# Antibody replacements at a loop of a germin-like protein

The target, a germin-like protein from land plants: MALLQYPPGTVNPPHTHPRGTELLFIIEGTLEVGLVDTTNKLFTNVLYKGDIFAFPKGLVHFQINNDKYQTVTALAAFSSSNAGLVRLPNTLFNSSAPISDEVLEISFGVSGDVVKALRAQFA

The starting antibody Fv: VH: QVQLQQSGPELVRPGVSVKISCKGSGYTFTSYYMHWVKQSHAESLEWIGVIFPGNGKANYNQKFKDKATMTVDISSSTAYLELARLTSEDSAIYYCARDDGYEADLQYWGQGTLVTVSS VL: DIVMTQTPKFLLVSAGDKVTITCKASQSVYKYFTWYQQKPGQSPKLLIYYASKRYTGVPDRFTGSGYGTDFTFTISTVQAEDLAVYFCQQLHGGKLTFGGGTKVEIK

Predicted structure:
Amino acid sequence: MALLQYPPGTVNPPHTHPRGTELLFIIEGTLEVGLVDTTNKLFTNVLYKGDIFAFPKGLVHFQINNDKYQTVTALAAFSSSNAGLVRLPNTLFNSSAPISDEVLEISFGVSGDVVKALRAQFA
Amino acid sequence: QVQLQQSGPELVRPGVSVKISCKGSGYTFTSYYMHWVKQSHAESLEWIGVIFPGNGKANYNQKFKDKATMTVDISSSTAYLELARLTSEDSAIYYCARDDGYEADLQYWGQGTLVTVSS
Amino acid sequence: DIVMTQTPKFLLVSAGDKVTITCKASQSVYKYFTWYQQKPGQSPKLLIYYASKRYTGVPDRFTGSGYGTDFTFTISTVQAEDLAVYFCQQLHGGKLTFGGGTKVEIK
Repeated sequence: MALLQYPPGTVNPPHTHPRGTELLFIIEGTLEVGLVDTTNKLFTNVLYKGDIFAFPKGLVHFQINNDKYQTVTALAAFSSSNAGLVRLPNTLFNSSAPISDEVLEISFGVSGDVVKALRAQFA
Repeated sequence: QVQLQQSGPELVRPGVSVKISCKGSGYTFTSYYMHWVKQSHAESLEWIGVIFPGNGKANYNQKFKDKATMTVDISSSTAYLELARLTSEDSAIYYCARDDGYEADLQYWGQGTLVTVSS
Repeated sequence: DIVMTQTPKFLLVSAGDKVTITCKASQSVYKYFTWYQQKPGQSPKLLIYYASKRYTGVPDRFTGSGYGTDFTFTISTVQAEDLAVYFCQQLHGGKLTFGGGTKVEIK
């Protein structure tokens, strides 16, 4: 189990846990969560103190604290002691050996200037 | 209509404390953040802090942590700012301002309370 | 703590001129950037939030832009009633910081 804190106005960007399902329990504050399933359908919910939400193994999900002033505190439990973590923006734009500009430009349908700007956010 | 009515001007001696008020009306007092802002000159706004009347929790500007205390009385829909051990540097106009915590910041402002610390 | 640098400090302009005010944050702030107008003898008034969104009732001659550290506020065609001090404000880590203000006077 892990104690999580979401500072005001912050996002835990889209990520996956490849080897474990996550249960999230809200201790204090209000947290918006999102989950994208394998049909590319987005599910969102607003969680209040005492609420619980499950992020199924391998699915892309995120959390955002929309409150400008208060921190959200939550407890996470995983179905595995080694659930893993893939943070999608970091993997795409800040991998240790870079994914080529060409792959990213074609994949996203954007110019090299946009790719350069995105990489700069993660330096 | 949303209104923030502040208490009247204060003329005080150095070394004493003052407590000024901001009464909120026309909205649910416990659902919106209340801020306090100091204005020493026309070109000087300083954020003192924010309090949430719904739970009484507050964030302070570190500069004001030993000077200012923010409180609320939900039964009267009133926010308070207490300024301790006043000096001439505390002479200013003090504003309360409301925001919802999610979208636009300081949407509604009180009329201001002039505090004058005379030597 | 974030330091806000607002420039210029003073502008003397003619009616019809374009006014441009800039604010620079010492650290990146997302889009939580706000502009206020304070006319003489009045409380501050919210004009622009989220860097570029006009608050209800604000004329479209007032615009804002920016992301990260550099933010700009523009009055496209200044009017006599726009004589005021303008303040930027950022939000970071649950705390607000104001810029030093820009006094706009009309000839």

The site centers on the target loop from Asn66 to Gln70, with Pro7, Pro8 and the strand residues Thr10 and Glu28 nearby. Numbering runs sequentially along each chain, with no antibody scheme applied.

All structures here are modeled, so read every effect on binding as a prediction rather than a measurement. Each mutant is built on and compared with the template, the best design so far.

## Heavy-chain Y33F/N59D

Heavy-chain Tyr33 hydrogen-bonds to target Asp67 and Gln70 and rests against both and Tyr69, while heavy-chain Asn59 bonds to the Tyr69 backbone. How does Y33F/N59D affect binding?

Predicted strength falls sharply, and the mutant has no reliable pose. Both replacements remove hydrogen-bond donors, a plausible cause, though this pair cannot separate their effects.

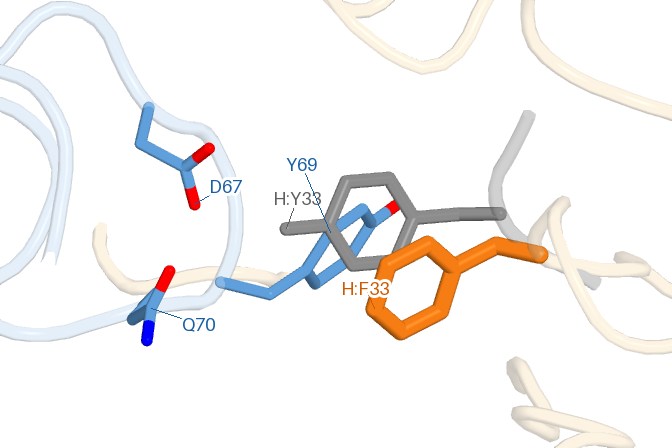
Heavy-chain Y33F is shown with the old side chain gray, the new one orange, and target Asp67, Tyr69 and Gln70 blue. These views use one predicted model apiece and draw its polar contacts as dashes; only those that persist from model to model count as bonds in the text.

## Heavy-chain Y33F

Would Y33F alone, which keeps the ring lying against target Asp67, Tyr69 and Gln70, make a stronger or weaker binder?

Much weaker, by prediction, with no dependable pose. Only the hydroxyl is gone, which suggests that its hydrogen bonds help anchor the loop.

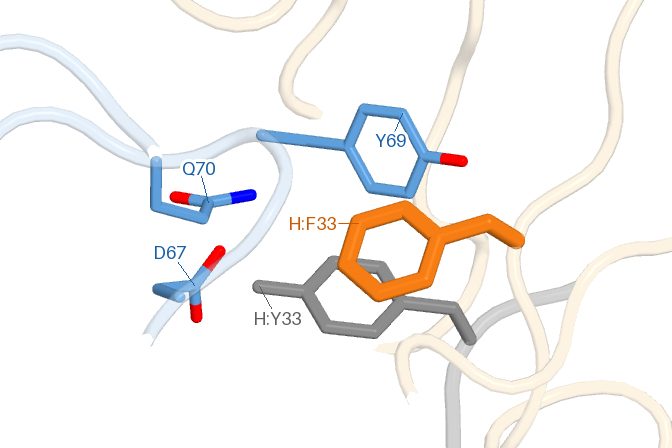
Heavy-chain Y33F appears beside target Asp67, Tyr69 and Gln70.

## Heavy-chain Y33W

Would Y33W, putting a larger ring where tyrosine meets target Asp67, Tyr69 and Gln70, change binding?

Yes, it is expected to weaken, and the pose is uncertain. Tryptophan can donate a hydrogen bond, but probably not from where the hydroxyl sits.

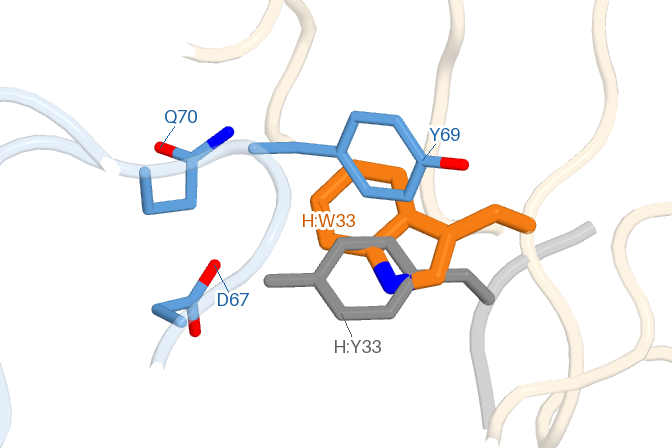
Heavy-chain Y33W is drawn with target Asp67, Tyr69 and Gln70.

## Heavy-chain Y33K/light-chain L91D

Heavy-chain Tyr33 bonds to target Asp67 and Gln70, and light-chain Leu91, in CDR-L3, lies against target Lys68 and Tyr69. Does the antibody bind better with Y33K/L91D?

No, modeled binding is far worse. No trustworthy pose emerges, but exchanging two packing residues for charged ones may leave the loop poorly supported.

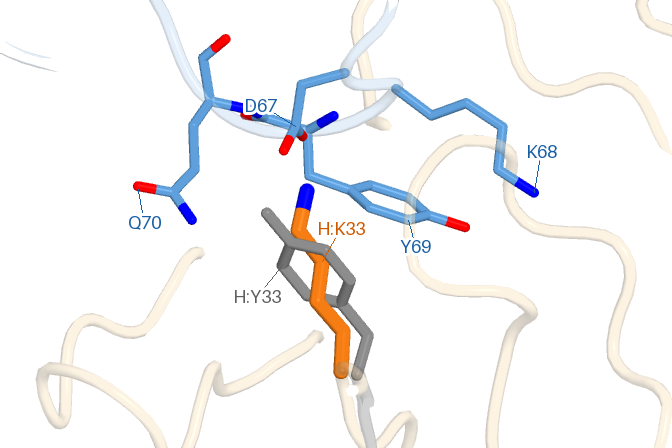
Heavy-chain Y33K is overlaid on the template's pose near target Asp67, Lys68, Tyr69 and Gln70.

## Heavy-chain F52Y/E103Y

Heavy-chain Phe52, in CDR-H2, grazes target Gln70, and heavy-chain Glu103, in CDR-H3, bonds through its backbone to target Lys68. What does F52Y/E103Y do to binding?

Predicted strength is about the same, so the template stays. Tyr52 settles against Gln70, while Tyr103 makes no lasting contact.

Target Lys68 loses its bonds to heavy-chain Ala104 and Asp105, but gains one to the heavy-chain Tyr102 backbone and packs against light-chain Tyr32. Tyr102 also leaves target Asp67. These gains and losses may cancel.

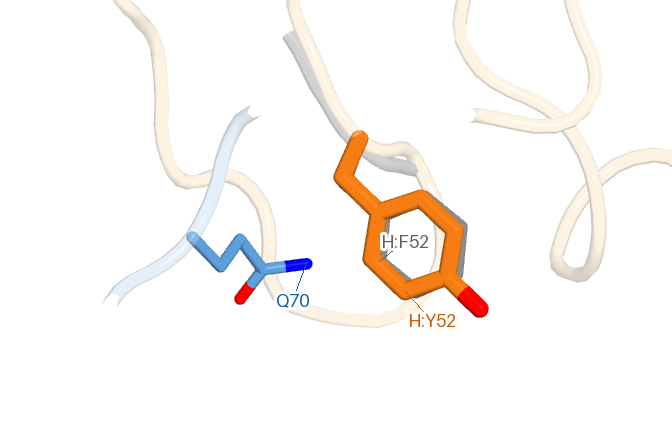
Heavy-chain F52Y appears with target Gln70.

## Heavy-chain Y33R

If Y33R replaces the tyrosine bonded to target Asp67 and Gln70, is the binder stronger or weaker?

Far weaker, as computed, with no credible pose. Arginine could in principle pair with Asp67, but a flexible charged chain seems a poor substitute for a hydroxyl held on a rigid ring.

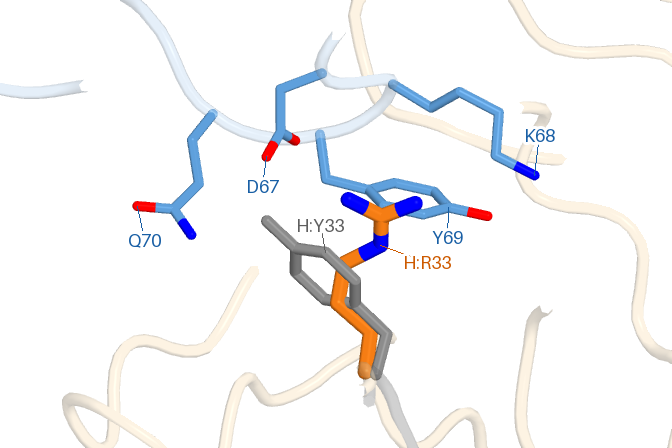
Heavy-chain Y33R is overlaid on the template's pose beside target Asp67, Lys68, Tyr69 and Gln70.

## Heavy-chain Y33M

Would Y33M, a flexible nonpolar replacement for the ring against target Asp67, Tyr69 and Gln70, bind any differently?

Yes, much more weakly in the prediction, and its placement is unresolved. Methionine probably reproduces neither the flat packing surface nor the hydrogen bonds.

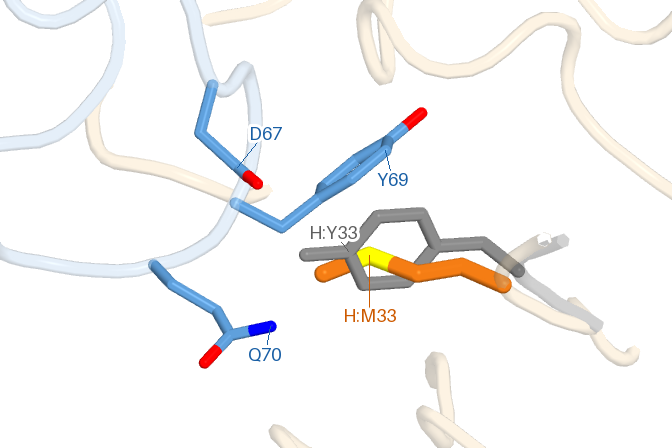
Heavy-chain Y33M is laid onto the template's pose with target Asp67, Tyr69 and Gln70.

## Light-chain G94E

Light-chain Gly94, in CDR-L3, brushes target Pro8, Lys68 and Tyr69. Does G94E improve binding?

No, predicted binding is worse, with no reliable pose. There may be little room for a side chain, or the turn may need glycine's backbone freedom.

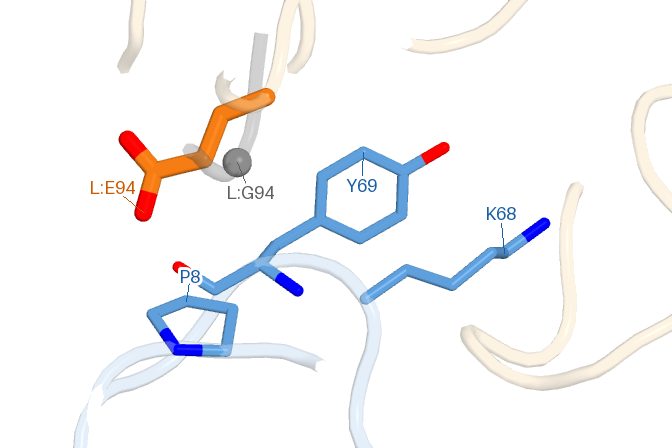
Light-chain G94E is shown with target Pro8, Lys68 and Tyr69.

## Heavy-chain D99E

Heavy-chain Asp99, in CDR-H3, forms a salt bridge with target Lys68 and both hydrogen-bonds to and packs against target Tyr69. What is the impact of D99E?

Computed binding strength drops steeply, and the pose becomes uncertain. The charge is unchanged, so the extra methylene probably misplaces the carboxylate or crowds Tyr69.

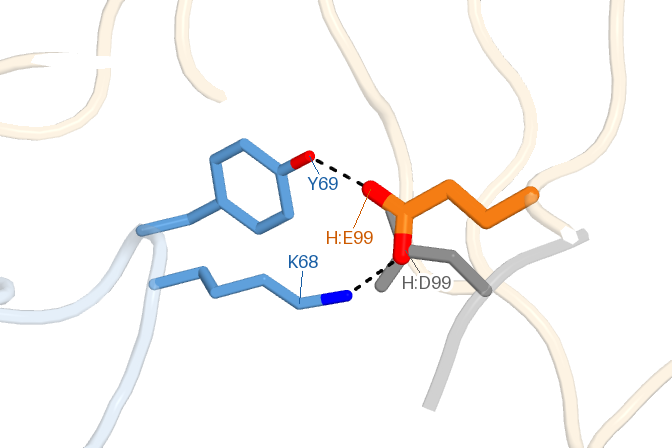
Heavy-chain D99E appears beside target Lys68 and Tyr69.

## Heavy-chain Y33S/light-chain G94N

Heavy-chain Tyr33 contacts target Asp67, Tyr69 and Gln70, while light-chain Gly94 skims target Pro8, Lys68 and Tyr69. Would Y33S/G94N give a stronger or weaker binder?

A far weaker one is predicted, without a dependable pose. Serine is probably too short to place its hydroxyl as tyrosine does, and losing the glycine may add to the cost.

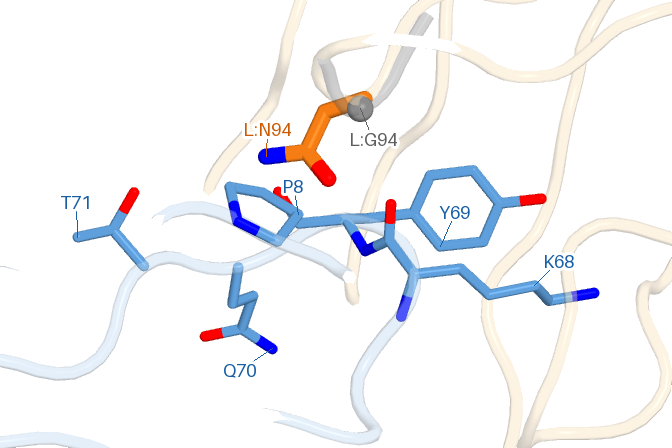
Light-chain G94N is overlaid on the template's pose with target Pro8, Lys68, Tyr69, Gln70 and Thr71.

## Light-chain Y32D/G93L

Light-chain Tyr32, in CDR-L1, only grazes target Gly9, and light-chain Gly93, in CDR-L3, has no consistent contact. Would Y32D/G93L bind any differently?

Yes, more strongly by prediction, and this mutant becomes the template. Leu93 lightly touches target Pro7, Pro8 and Thr10, while Asp32 has no steady partner. Such slight contacts do not clearly explain the gain, and neither replacement can be credited alone.

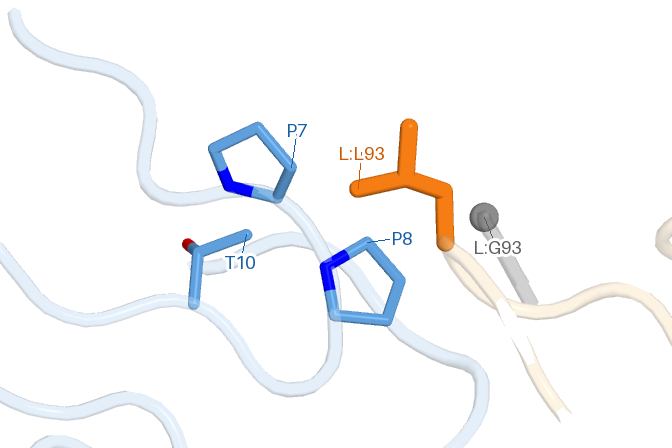
Light-chain G93L is drawn with target Pro7, Pro8 and Thr10.

## Light-chain L91V

Light-chain Leu91 rests against target Lys68 and Tyr69. Does the new template bind better with L91V?

Yes, modeled binding is better, and the replacement is carried forward. Val91 keeps only the Lys68 contact. Lys68 gains a salt bridge with light-chain Asp32 and a backbone-to-backbone hydrogen bond with light-chain Gly94, giving up its bonds to heavy-chain Ala104 and Asp105. Heavy-chain Tyr33 picks up packing against target Asp67. The smaller valine may let the lysine settle toward the light chain.

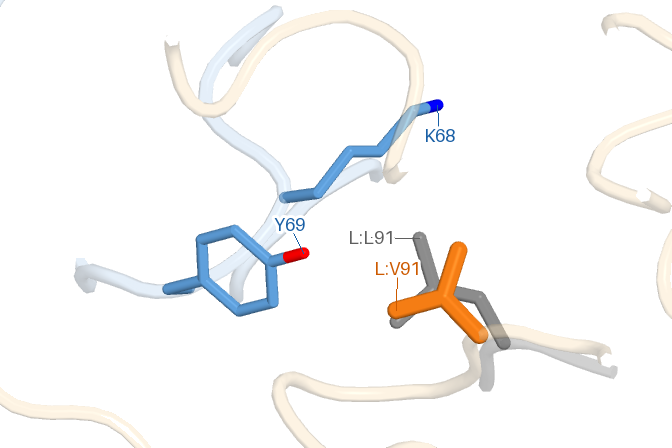
Light-chain L91V appears with target Lys68 and Tyr69.

## Heavy-chain A104F/light-chain V91D

Heavy-chain Ala104 now just brushes target Lys68 and Tyr69, and light-chain Val91 supports Lys68. How does A104F/V91D affect binding?

Predicted strength decreases greatly. Lys68 bonds to the Phe104 backbone and forms salt bridges with Asp91 and heavy-chain Asp99 and Asp105, but loses light-chain Asp32. Light-chain Leu96 also stops packing against target Tyr69. The added bridges may not repay the lost nonpolar packing and the cost of burying a charge.

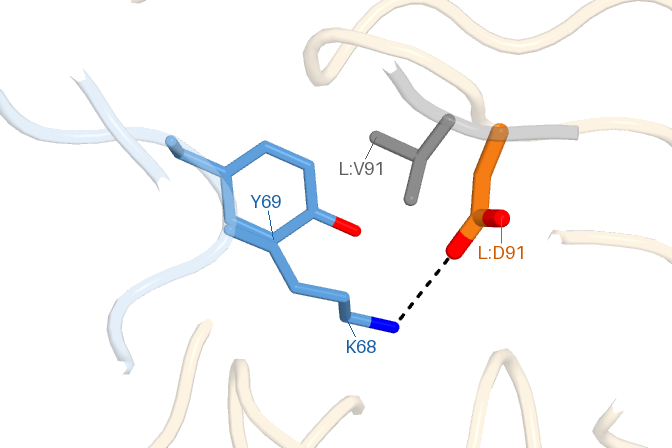
Light-chain V91D is shown beside target Lys68 and Tyr69.

## Heavy-chain Y102K/light-chain D32W

Heavy-chain Tyr102 lies against target Asn66 and Asp67, and light-chain Asp32 pairs with target Lys68. Would Y102K/D32W be stronger or weaker?

Much weaker, as modeled. Lys102 bonds through its backbone to Lys68, which packs against Trp32 and regains salt bridges with heavy-chain Asp99 and Asp105. Losing the tyrosine's packing, the Asp32 bridge or both probably outweighs these gains.

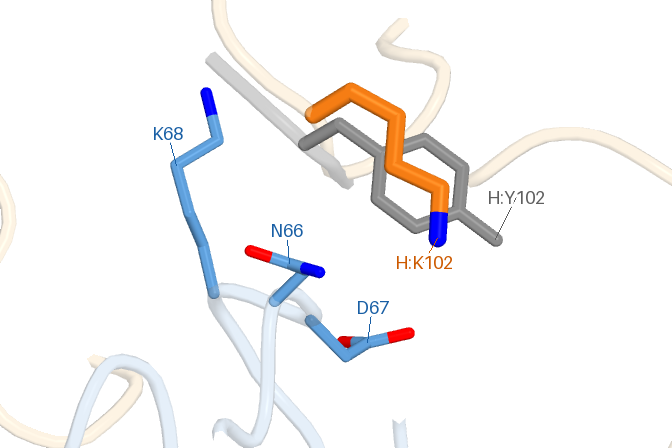
Heavy-chain Y102K appears with target Asn66, Asp67 and Lys68.

## The resulting design

The best design, predicted to bind far better than the start, carries light-chain Y32D/L91V/G93L: VH: QVQLQQSGPELVRPGVSVKISCKGSGYTFTSYYMHWVKQSHAESLEWIGVIFPGNGKANYNQKFKDKATMTVDISSSTAYLELARLTSEDSAIYYCARDDGYEADLQYWGQGTLVTVSS VL: DIVMTQTPKFLLVSAGDKVTITCKASQSVYKDFTWYQQKPGQSPKLLIYYASKRYTGVPDRFTGSGYGTDFTFTISTVQAEDLAVYFCQQVHLGKLTFGGGTKVEIK

Its modeled interface is only moderately certain.

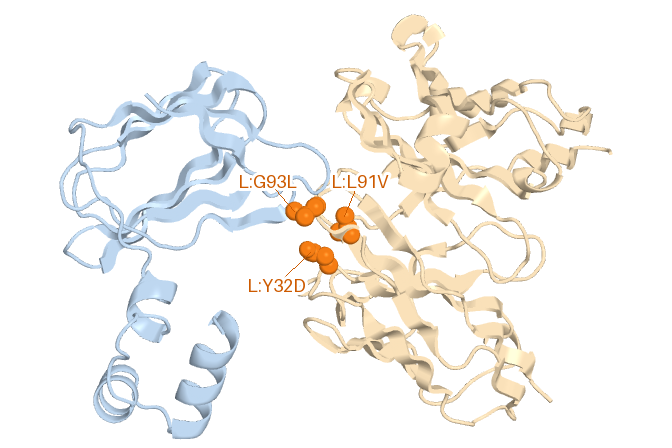
The whole complex shows the target in pale blue, the antibody in pale orange and the changed side chains as orange spheres.

## What does this target want from a binder?

The predictions favor a close fit around target Asp67 to Gln70. On the heavy chain, that means tyrosine at 33 in CDR-H1, with both ring and hydroxyl, and a short acid, Asp99, against target Tyr69. Heavy-chain His35, Val50, Asn55, Asn59, Gly101 and Tyr102 also hold the loop, and Lys57 pairs with target Glu28, though none of these is tested alone.

On the light chain, the predictions favor a compact nonpolar Val91 beside target Lys68, glycine at 94, and Asp32 together with Leu93. They disfavor replacing heavy-chain Tyr33 or lengthening heavy-chain Asp99. Aspartate at light-chain 91 also looks best avoided, although it appears only in double mutants. Extra salt bridges to target Lys68 do not by themselves ensure stronger predicted binding.